# Redesigning a minibinder for a Paraburkholderia helix-turn-helix protein

Target, a helix-turn-helix protein from Paraburkholderia: MRDVNETIGARIRRLRKEKNMTLSSVGARIRMHTSYVGQVERNEHEPGLMMAAELSKLFGVSLDYIAGLTDREQNPYVKRSSA

Starting binder: SAEYREAQEELLSLAIALAFGQLSPEEAREAIKELLKNPKMRELFKEIVKNGAAKVIAYAEKKLGSIRKSPEEKQKIIDRIQDLVDEIKKILNQ

Structure prediction before any mutation:
């Protein structure tokens, strides 16, 4: 569900929960500390484009969606979402 | 117009995907050809080519301004926008 007031951190948390993943498992997959992932989800730090790219691969959504550039979860032209 | 901005957003979306390796140049070319099948999108892309890549780049810089990025990441996206506009121009001139 999209919320026009959804923060980038809240978006990342929602996507993680939809995949039934823990903070530590996300951190392991994108090679970042568990605490940093938590800080990003709480909007204490902004994710960079590189972190957004890794989360995009992990959650199977477009990078620009993770980065807050669009409300469209999928780039319709990117055919290689997660297997 | 809102439609023109939407076309710029499609280009930016493709450019980001290219810059971060989520879309190959061949896939981007196919995506452009698919977009150009829509007559409305074709007219909007003609306008983008006429205005030049600089306007799309300025739009991209505005959209990316609040996002933490390295100068290298930013330049990759700018370069892909230039590549995409050039490709659209080539396709439209056939």

Nothing here is measured: all structures and effects on binding are a model's predictions.

## Helix 5 and helix 1

The first variant, with alanine in place of the binder's Arg80, probably binds more loosely than the starting design, which remains the current lead. Arg80, in helix 5, has no lasting contact with the target, yet the variant cannot be placed reliably. The contacts do not explain why.

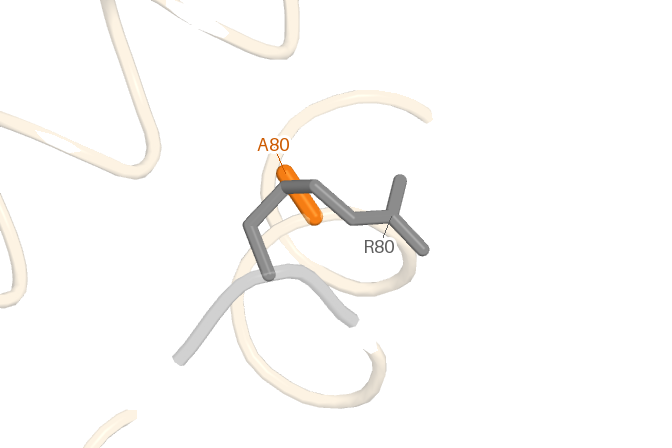
Alanine in place of Arg80, with no target residue near enough to draw; close-ups show old side chains in gray, new ones in orange and target residues in blue. Dashes in these pictures mark polar contacts in a single prediction; the text counts only contacts that most of the models share.

With serine in place of Ala17 and isoleucine in place of Phe20, the design is predicted to be a badly compromised binder. In helix 1, Ala17 grazes the target's Asn75 and Val78, while Phe20 rests on its Leu49, Met50, Ala53 and Leu63. The variant's position is uncertain, and neither replacement can be blamed individually.

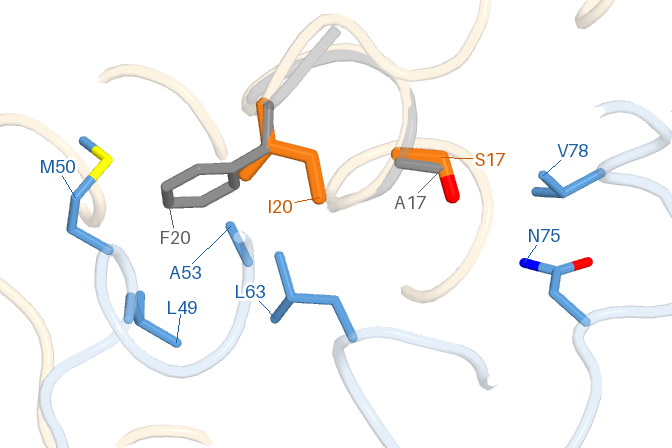
Serine in place of Ala17 and isoleucine in place of Phe20, overlaid on the earlier pose beside target Leu49, Met50, Ala53, Leu63, Asn75 and Val78.

With tyrosine in place of Phe20, predicted engagement fades sharply, and no dependable binding arrangement emerges. Tyrosine adds only a hydroxyl, so the nonpolar target patch may lack either room or a hydrogen-bond partner for it.

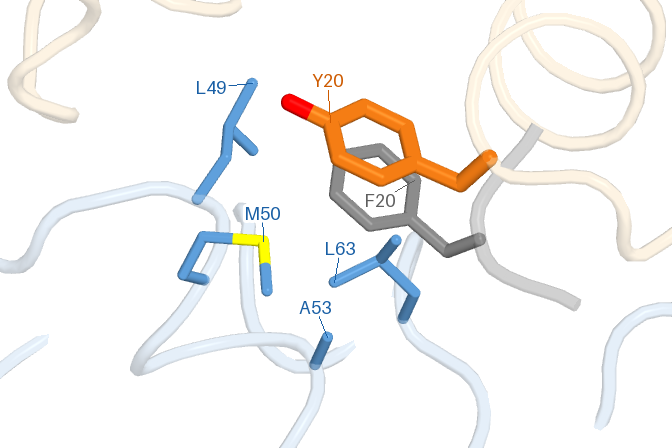
Tyrosine in place of Phe20, with target Leu49, Met50, Ala53 and Leu63.

## The loop after helix 4 and its surroundings

With tyrosine in place of the binder's Lys69, affinity probably sinks below that of the current lead. Both side chains lie against the target's Leu49. Elsewhere, binder Glu34 reaches target Tyr77 while Phe20 loses target Ala53, suggesting that the ring shifts the fit slightly.

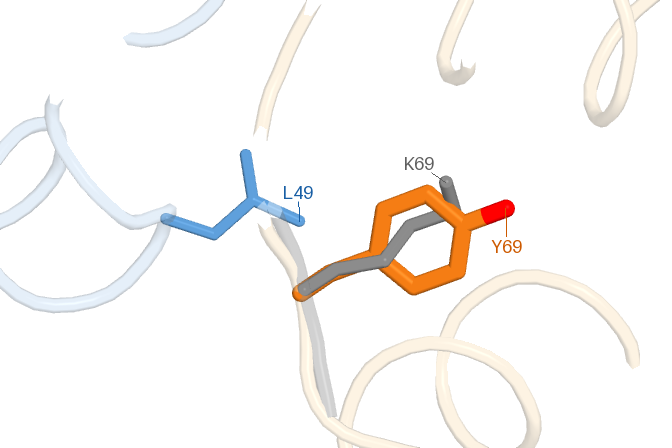
Tyrosine in place of Lys69, with target Leu49.

Isoleucine in place of Ala31, together with tryptophan in place of Leu64, probably makes binding much looser. The original residues, in helices 2 and 4, touch the target's Tyr77 and Leu69 respectively. The variant has no trustworthy placement, and either larger side chain could be crowding the interface.

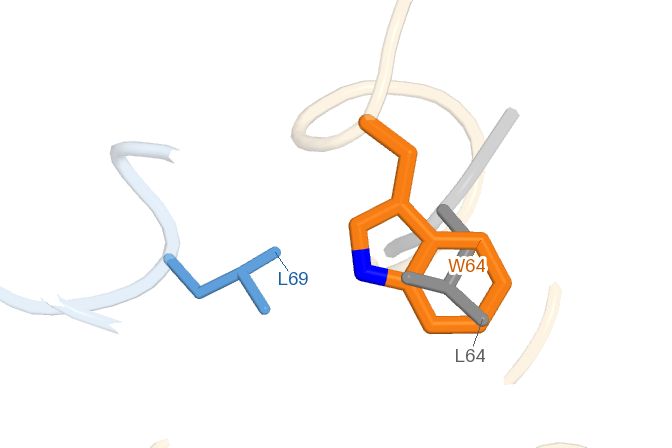
Tryptophan in place of Leu64, with target Leu69.

The variant with tyrosine in place of Lys63 behaves in the model as a far poorer binder. This helix 4 lysine only brushes the target's Leu69, and the variant cannot be positioned with confidence. So light a contact does little to explain the loss. The starting design is still the current lead.

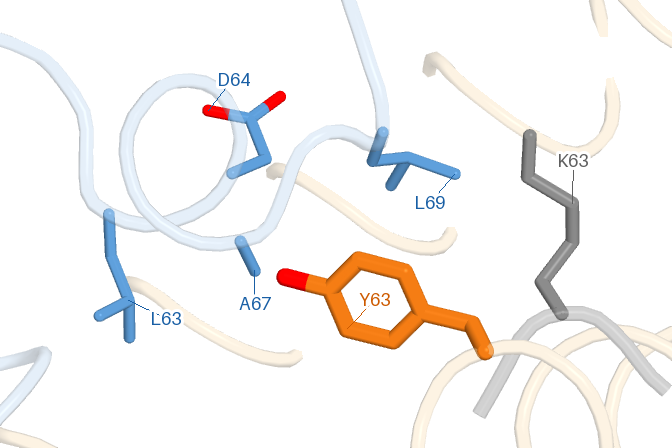
Tyrosine in place of Lys63, with target Leu63, Asp64, Ala67 and Leu69.

## Helices 1 and 2 and the loop between them

With valine in place of Phe20 and methionine in place of Leu35, engagement likely intensifies, and both replacements enter the current lead. Val20 keeps the target's Leu49 and Leu63 but lets go of Met50 and Ala53. Met35 meets target Tyr77, as leucine did.

Binder Gln22 and Arg68 gain hydrogen bonds to the target backbone at Ala53 and Pro47 respectively, and Glu34 reaches Tyr77. Meanwhile, binder Leu14 leaves Tyr77, and Leu64 and Ile67 leave target Leu69. The smaller valine may let the binder settle differently, but neither replacement can take the credit alone.

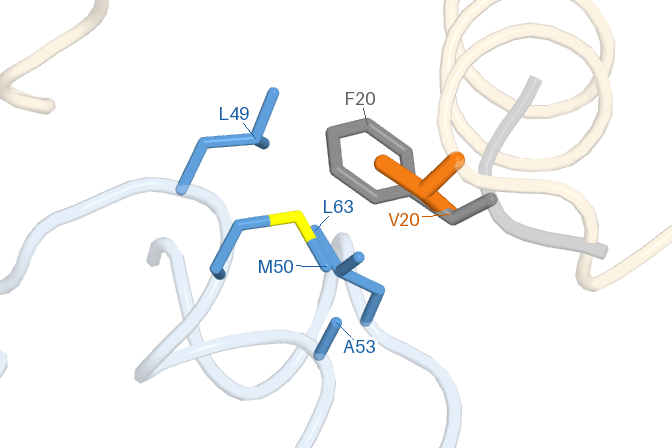
Valine in place of Phe20, with target Leu49, Met50, Ala53 and Leu63.

With glutamate in place of Gln22, affinity probably falls far below that of the current lead. Glutamate lies against the target's Ala53, Lys57 and Leu63, but the hydrogen bond to the Ala53 backbone disappears. A likely reason is that glutamine's amide can donate a hydrogen to a backbone carbonyl, whereas a carboxylate cannot.

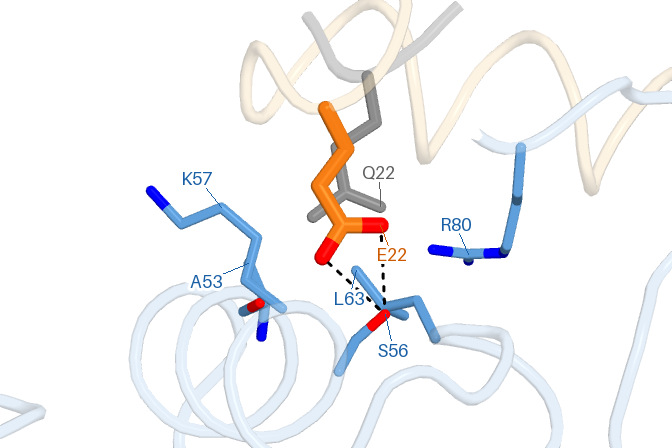
Glutamate in place of Gln22, with target Ala53, Ser56, Lys57 and Leu63.

Glutamine in place of Met35 is flagged as probably much looser in binding. It still touches the target's Tyr77, but binder Glu34 loses that ring and Leu23 loses target Val78. New contacts, from Gln22 to target Ala53 and from Lys63 to the backbone of target Leu69, apparently do not compensate. A polar amide seems to suit this site less than leucine or methionine.

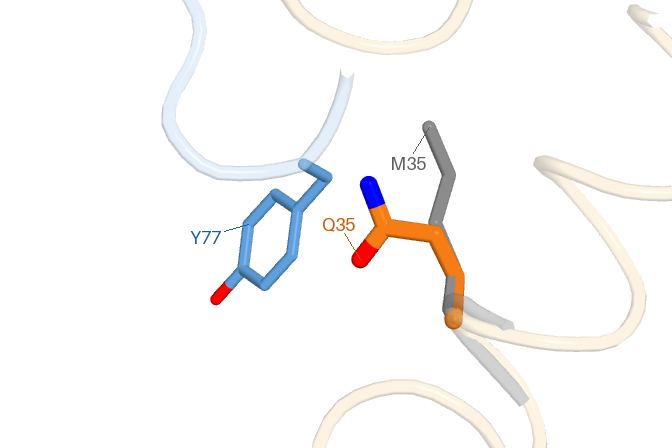
Glutamine in place of Met35 beside target Tyr77, with the old binder overlaid on the new pose.

## The surface around target Leu49

The variant with glycine in place of Ser66 is predicted to be an improved binder and becomes the current lead. Both loop residues only skim the target's Ile8, Glu46 and Pro47, and serine also skims Ala67. The gains appear in helix 1, where Leu12 meets target Leu69, and Ser13 and Ile16 settle against target Asp64. Glycine permits backbone angles that other residues resist, which may let the binder seat more closely.

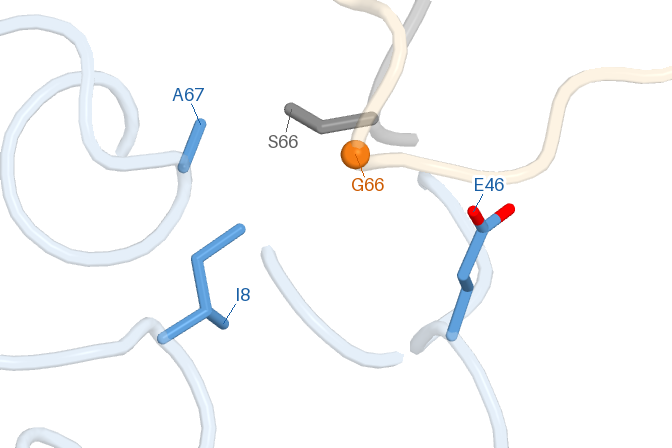
Glycine in place of Ser66, with target Ile8, Glu46 and Ala67.

With lysine in place of Glu73, engagement likely weakens greatly. The helix 5 glutamate leans on the target's Leu49, whereas lysine only grazes Leu49 and Met50, and the helix 1 contacts just gained vanish. Glu73 has no salt bridge to the target, so the charge reversal may act indirectly, perhaps by unsettling the neighboring basic loop.

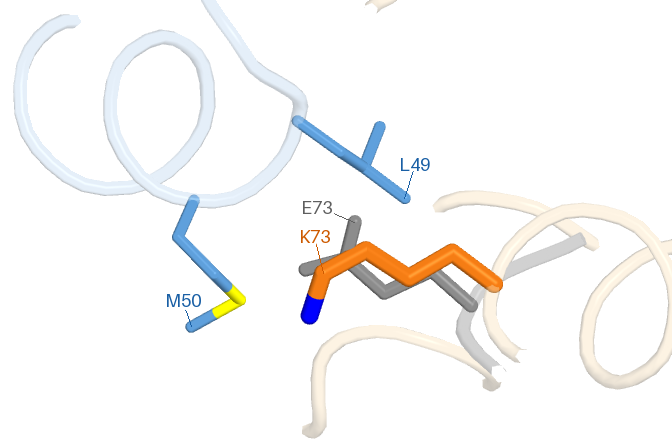
Lysine in place of Glu73, with target Leu49 and Met50.

With histidine in place of Ala31 and glutamate in place of Ile77, predicted affinity drops steeply, and the binder's position becomes uncertain. Ala31 sits against the target's Tyr77, while the binder's Ile77 lightly touches target Leu49. Added bulk at the first site or charge at the second could be responsible.

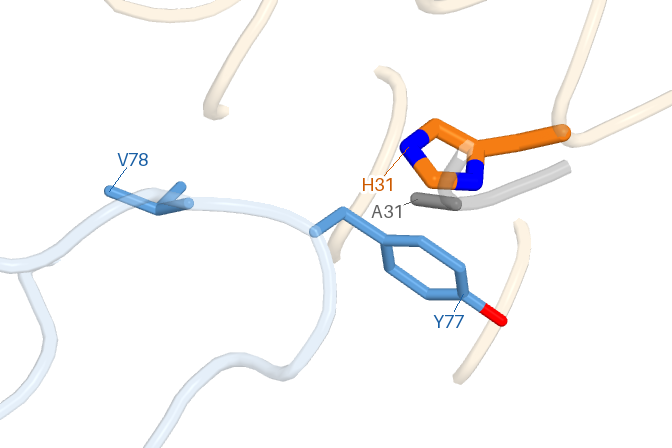
Histidine in place of Ala31, with target Tyr77 and Val78.

Threonine in place of Ile67 probably gives far looser binding than the current lead. Isoleucine nestles against the target's Leu49 and Ala67, while the smaller, polar threonine merely brushes Glu46. Binder Gln22 gains target Leu63 and Lys69 gains target Leu49, but Leu12 loses target Leu69, Ile16 loses Asp64, and Arg68 loses its backbone bond to Pro47. Ile67 appears to be a hydrophobic anchor for the loop.

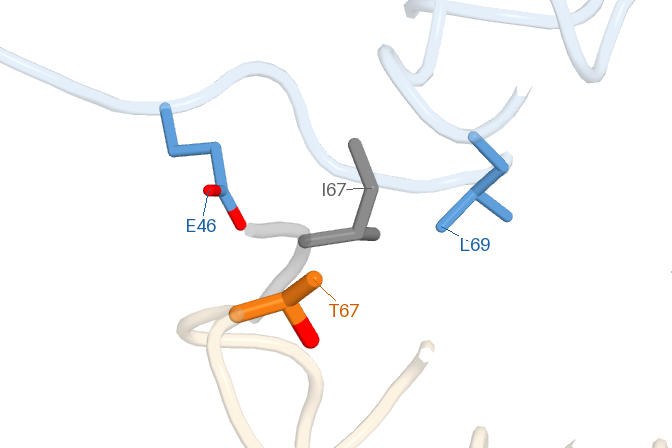
Threonine in place of Ile67 beside target Glu46 and Leu69, with the old binder overlaid on the new pose.

## Around target Leu63 and Ala67

The variant with leucine in place of Ile16 is modelled as a stronger binder and becomes the current lead. Both isomers contact the target's Leu63 and Asp64, so the contacts do not explain the gain. Leucine's greater preference for helices, or a subtly better fit, may contribute.

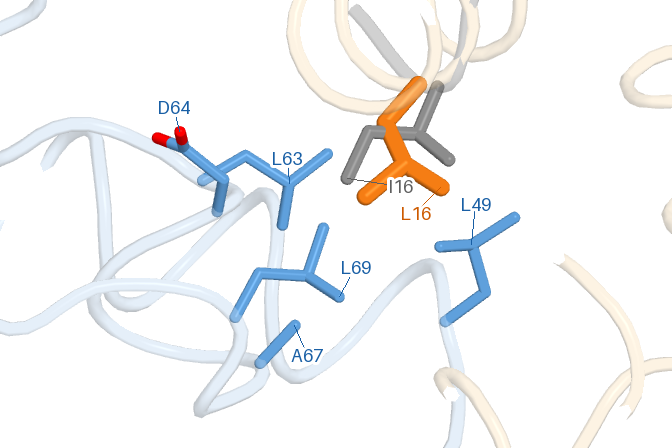
Leucine in place of Ile16, with target Leu49, Leu63, Asp64, Ala67 and Leu69.

With glutamate in place of Gln22 in this new background, engagement likely fades. Hydrogen bonds to the target's Ser56 and Ala53 backbone give way to glancing contacts, with no salt bridge to nearby Lys57 or Lys79. Binder Ala17 gains target Val78, but Leu16 loses Asp64. Both glutamate variants point to a need for a hydrogen-bond donor here.

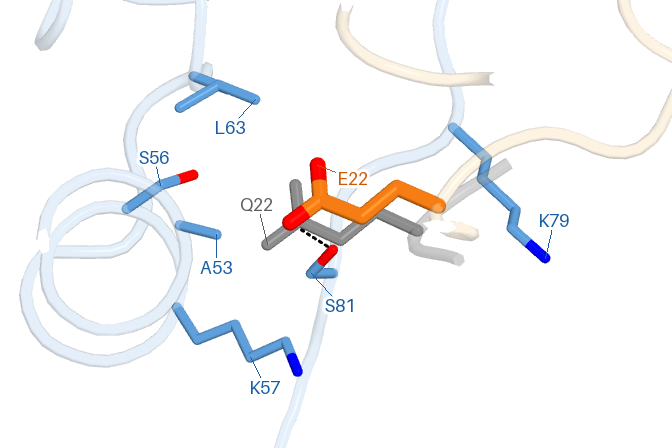
Glutamate in place of Gln22, with target Ala53, Ser56, Lys57, Leu63 and Lys79.

With methionine in place of Ile67, affinity probably falls below that of the current lead. Methionine keeps the target's Leu49 and Ala67, but Leu16 loses target Asp64 and Gln22 loses its bond to Ser56. Hydrophobicity alone seems insufficient, and isoleucine's compact, branched shape may position the binder better.

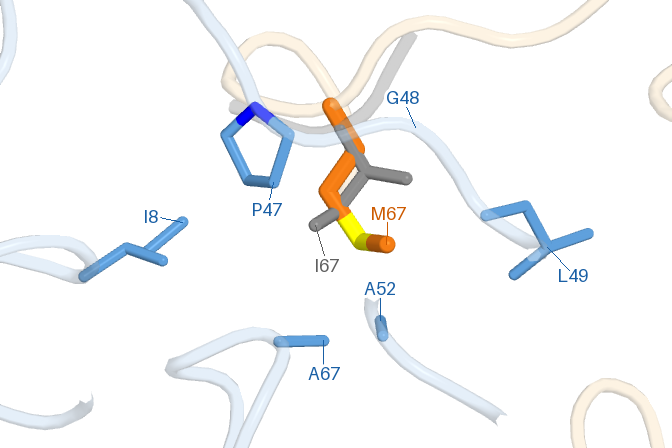
Methionine in place of Ile67, with target Ile8, Pro47, Gly48, Leu49, Ala52 and Ala67.

## The whole interface

The best design carries Leu16, Val20, Met35 and Gly66. It is predicted to bind far better than the starting design, through a confidently modelled interface.

Final binder: SAEYREAQEELLSLALALAVGQLSPEEAREAIKEMLKNPKMRELFKEIVKNGAAKVIAYAEKKLGGIRKSPEEKQKIIDRIQDLVDEIKKILNQ

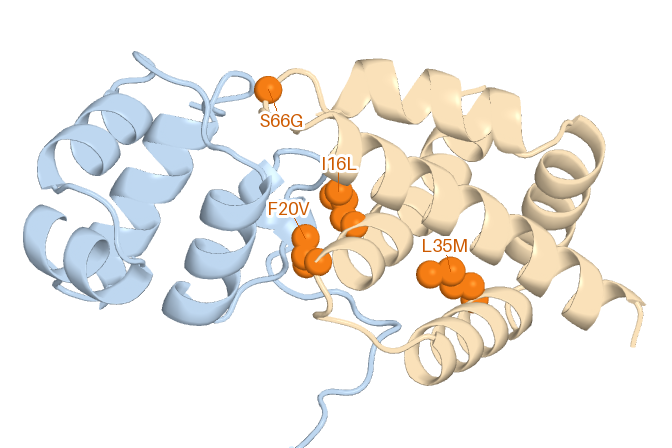
The final complex, with the target in pale blue, the binder in pale orange and side chains that differ from the start as orange spheres.

The predictions favor aliphatic side chains over the target's nonpolar surface. Binder Leu16 covers target Leu63, and Val20, in the final model, reaches Leu49, Met50, Ala53 and Leu63. Ile67 covers target Leu49 and Ala67, with Gly66 beside it and Glu73 also against Leu49. Binder Ala31 and Met35 meet target Tyr77, Leu23 meets Val78, and Leu12, Lys63 and Leu64 meet Leu69.

Polar contacts complete the fit. Gln22 bonds to target Ser56 and the Ala53 backbone, and Arg68 to Tyr36 and the backbone of Glu46, Pro47 and Leu49. Ser13 bonds to target Asp64, and Glu10 pairs with Arg72. Of these, only Gln22 is tested by replacement.

In the binder, the predictions disfavor tyrosine at 20, 63 or 69, glutamate at 22, glutamine at 35, threonine or methionine at 67, lysine at 73 and alanine at 80. Larger residues at 31 also warrant caution, although they appear only alongside other replacements.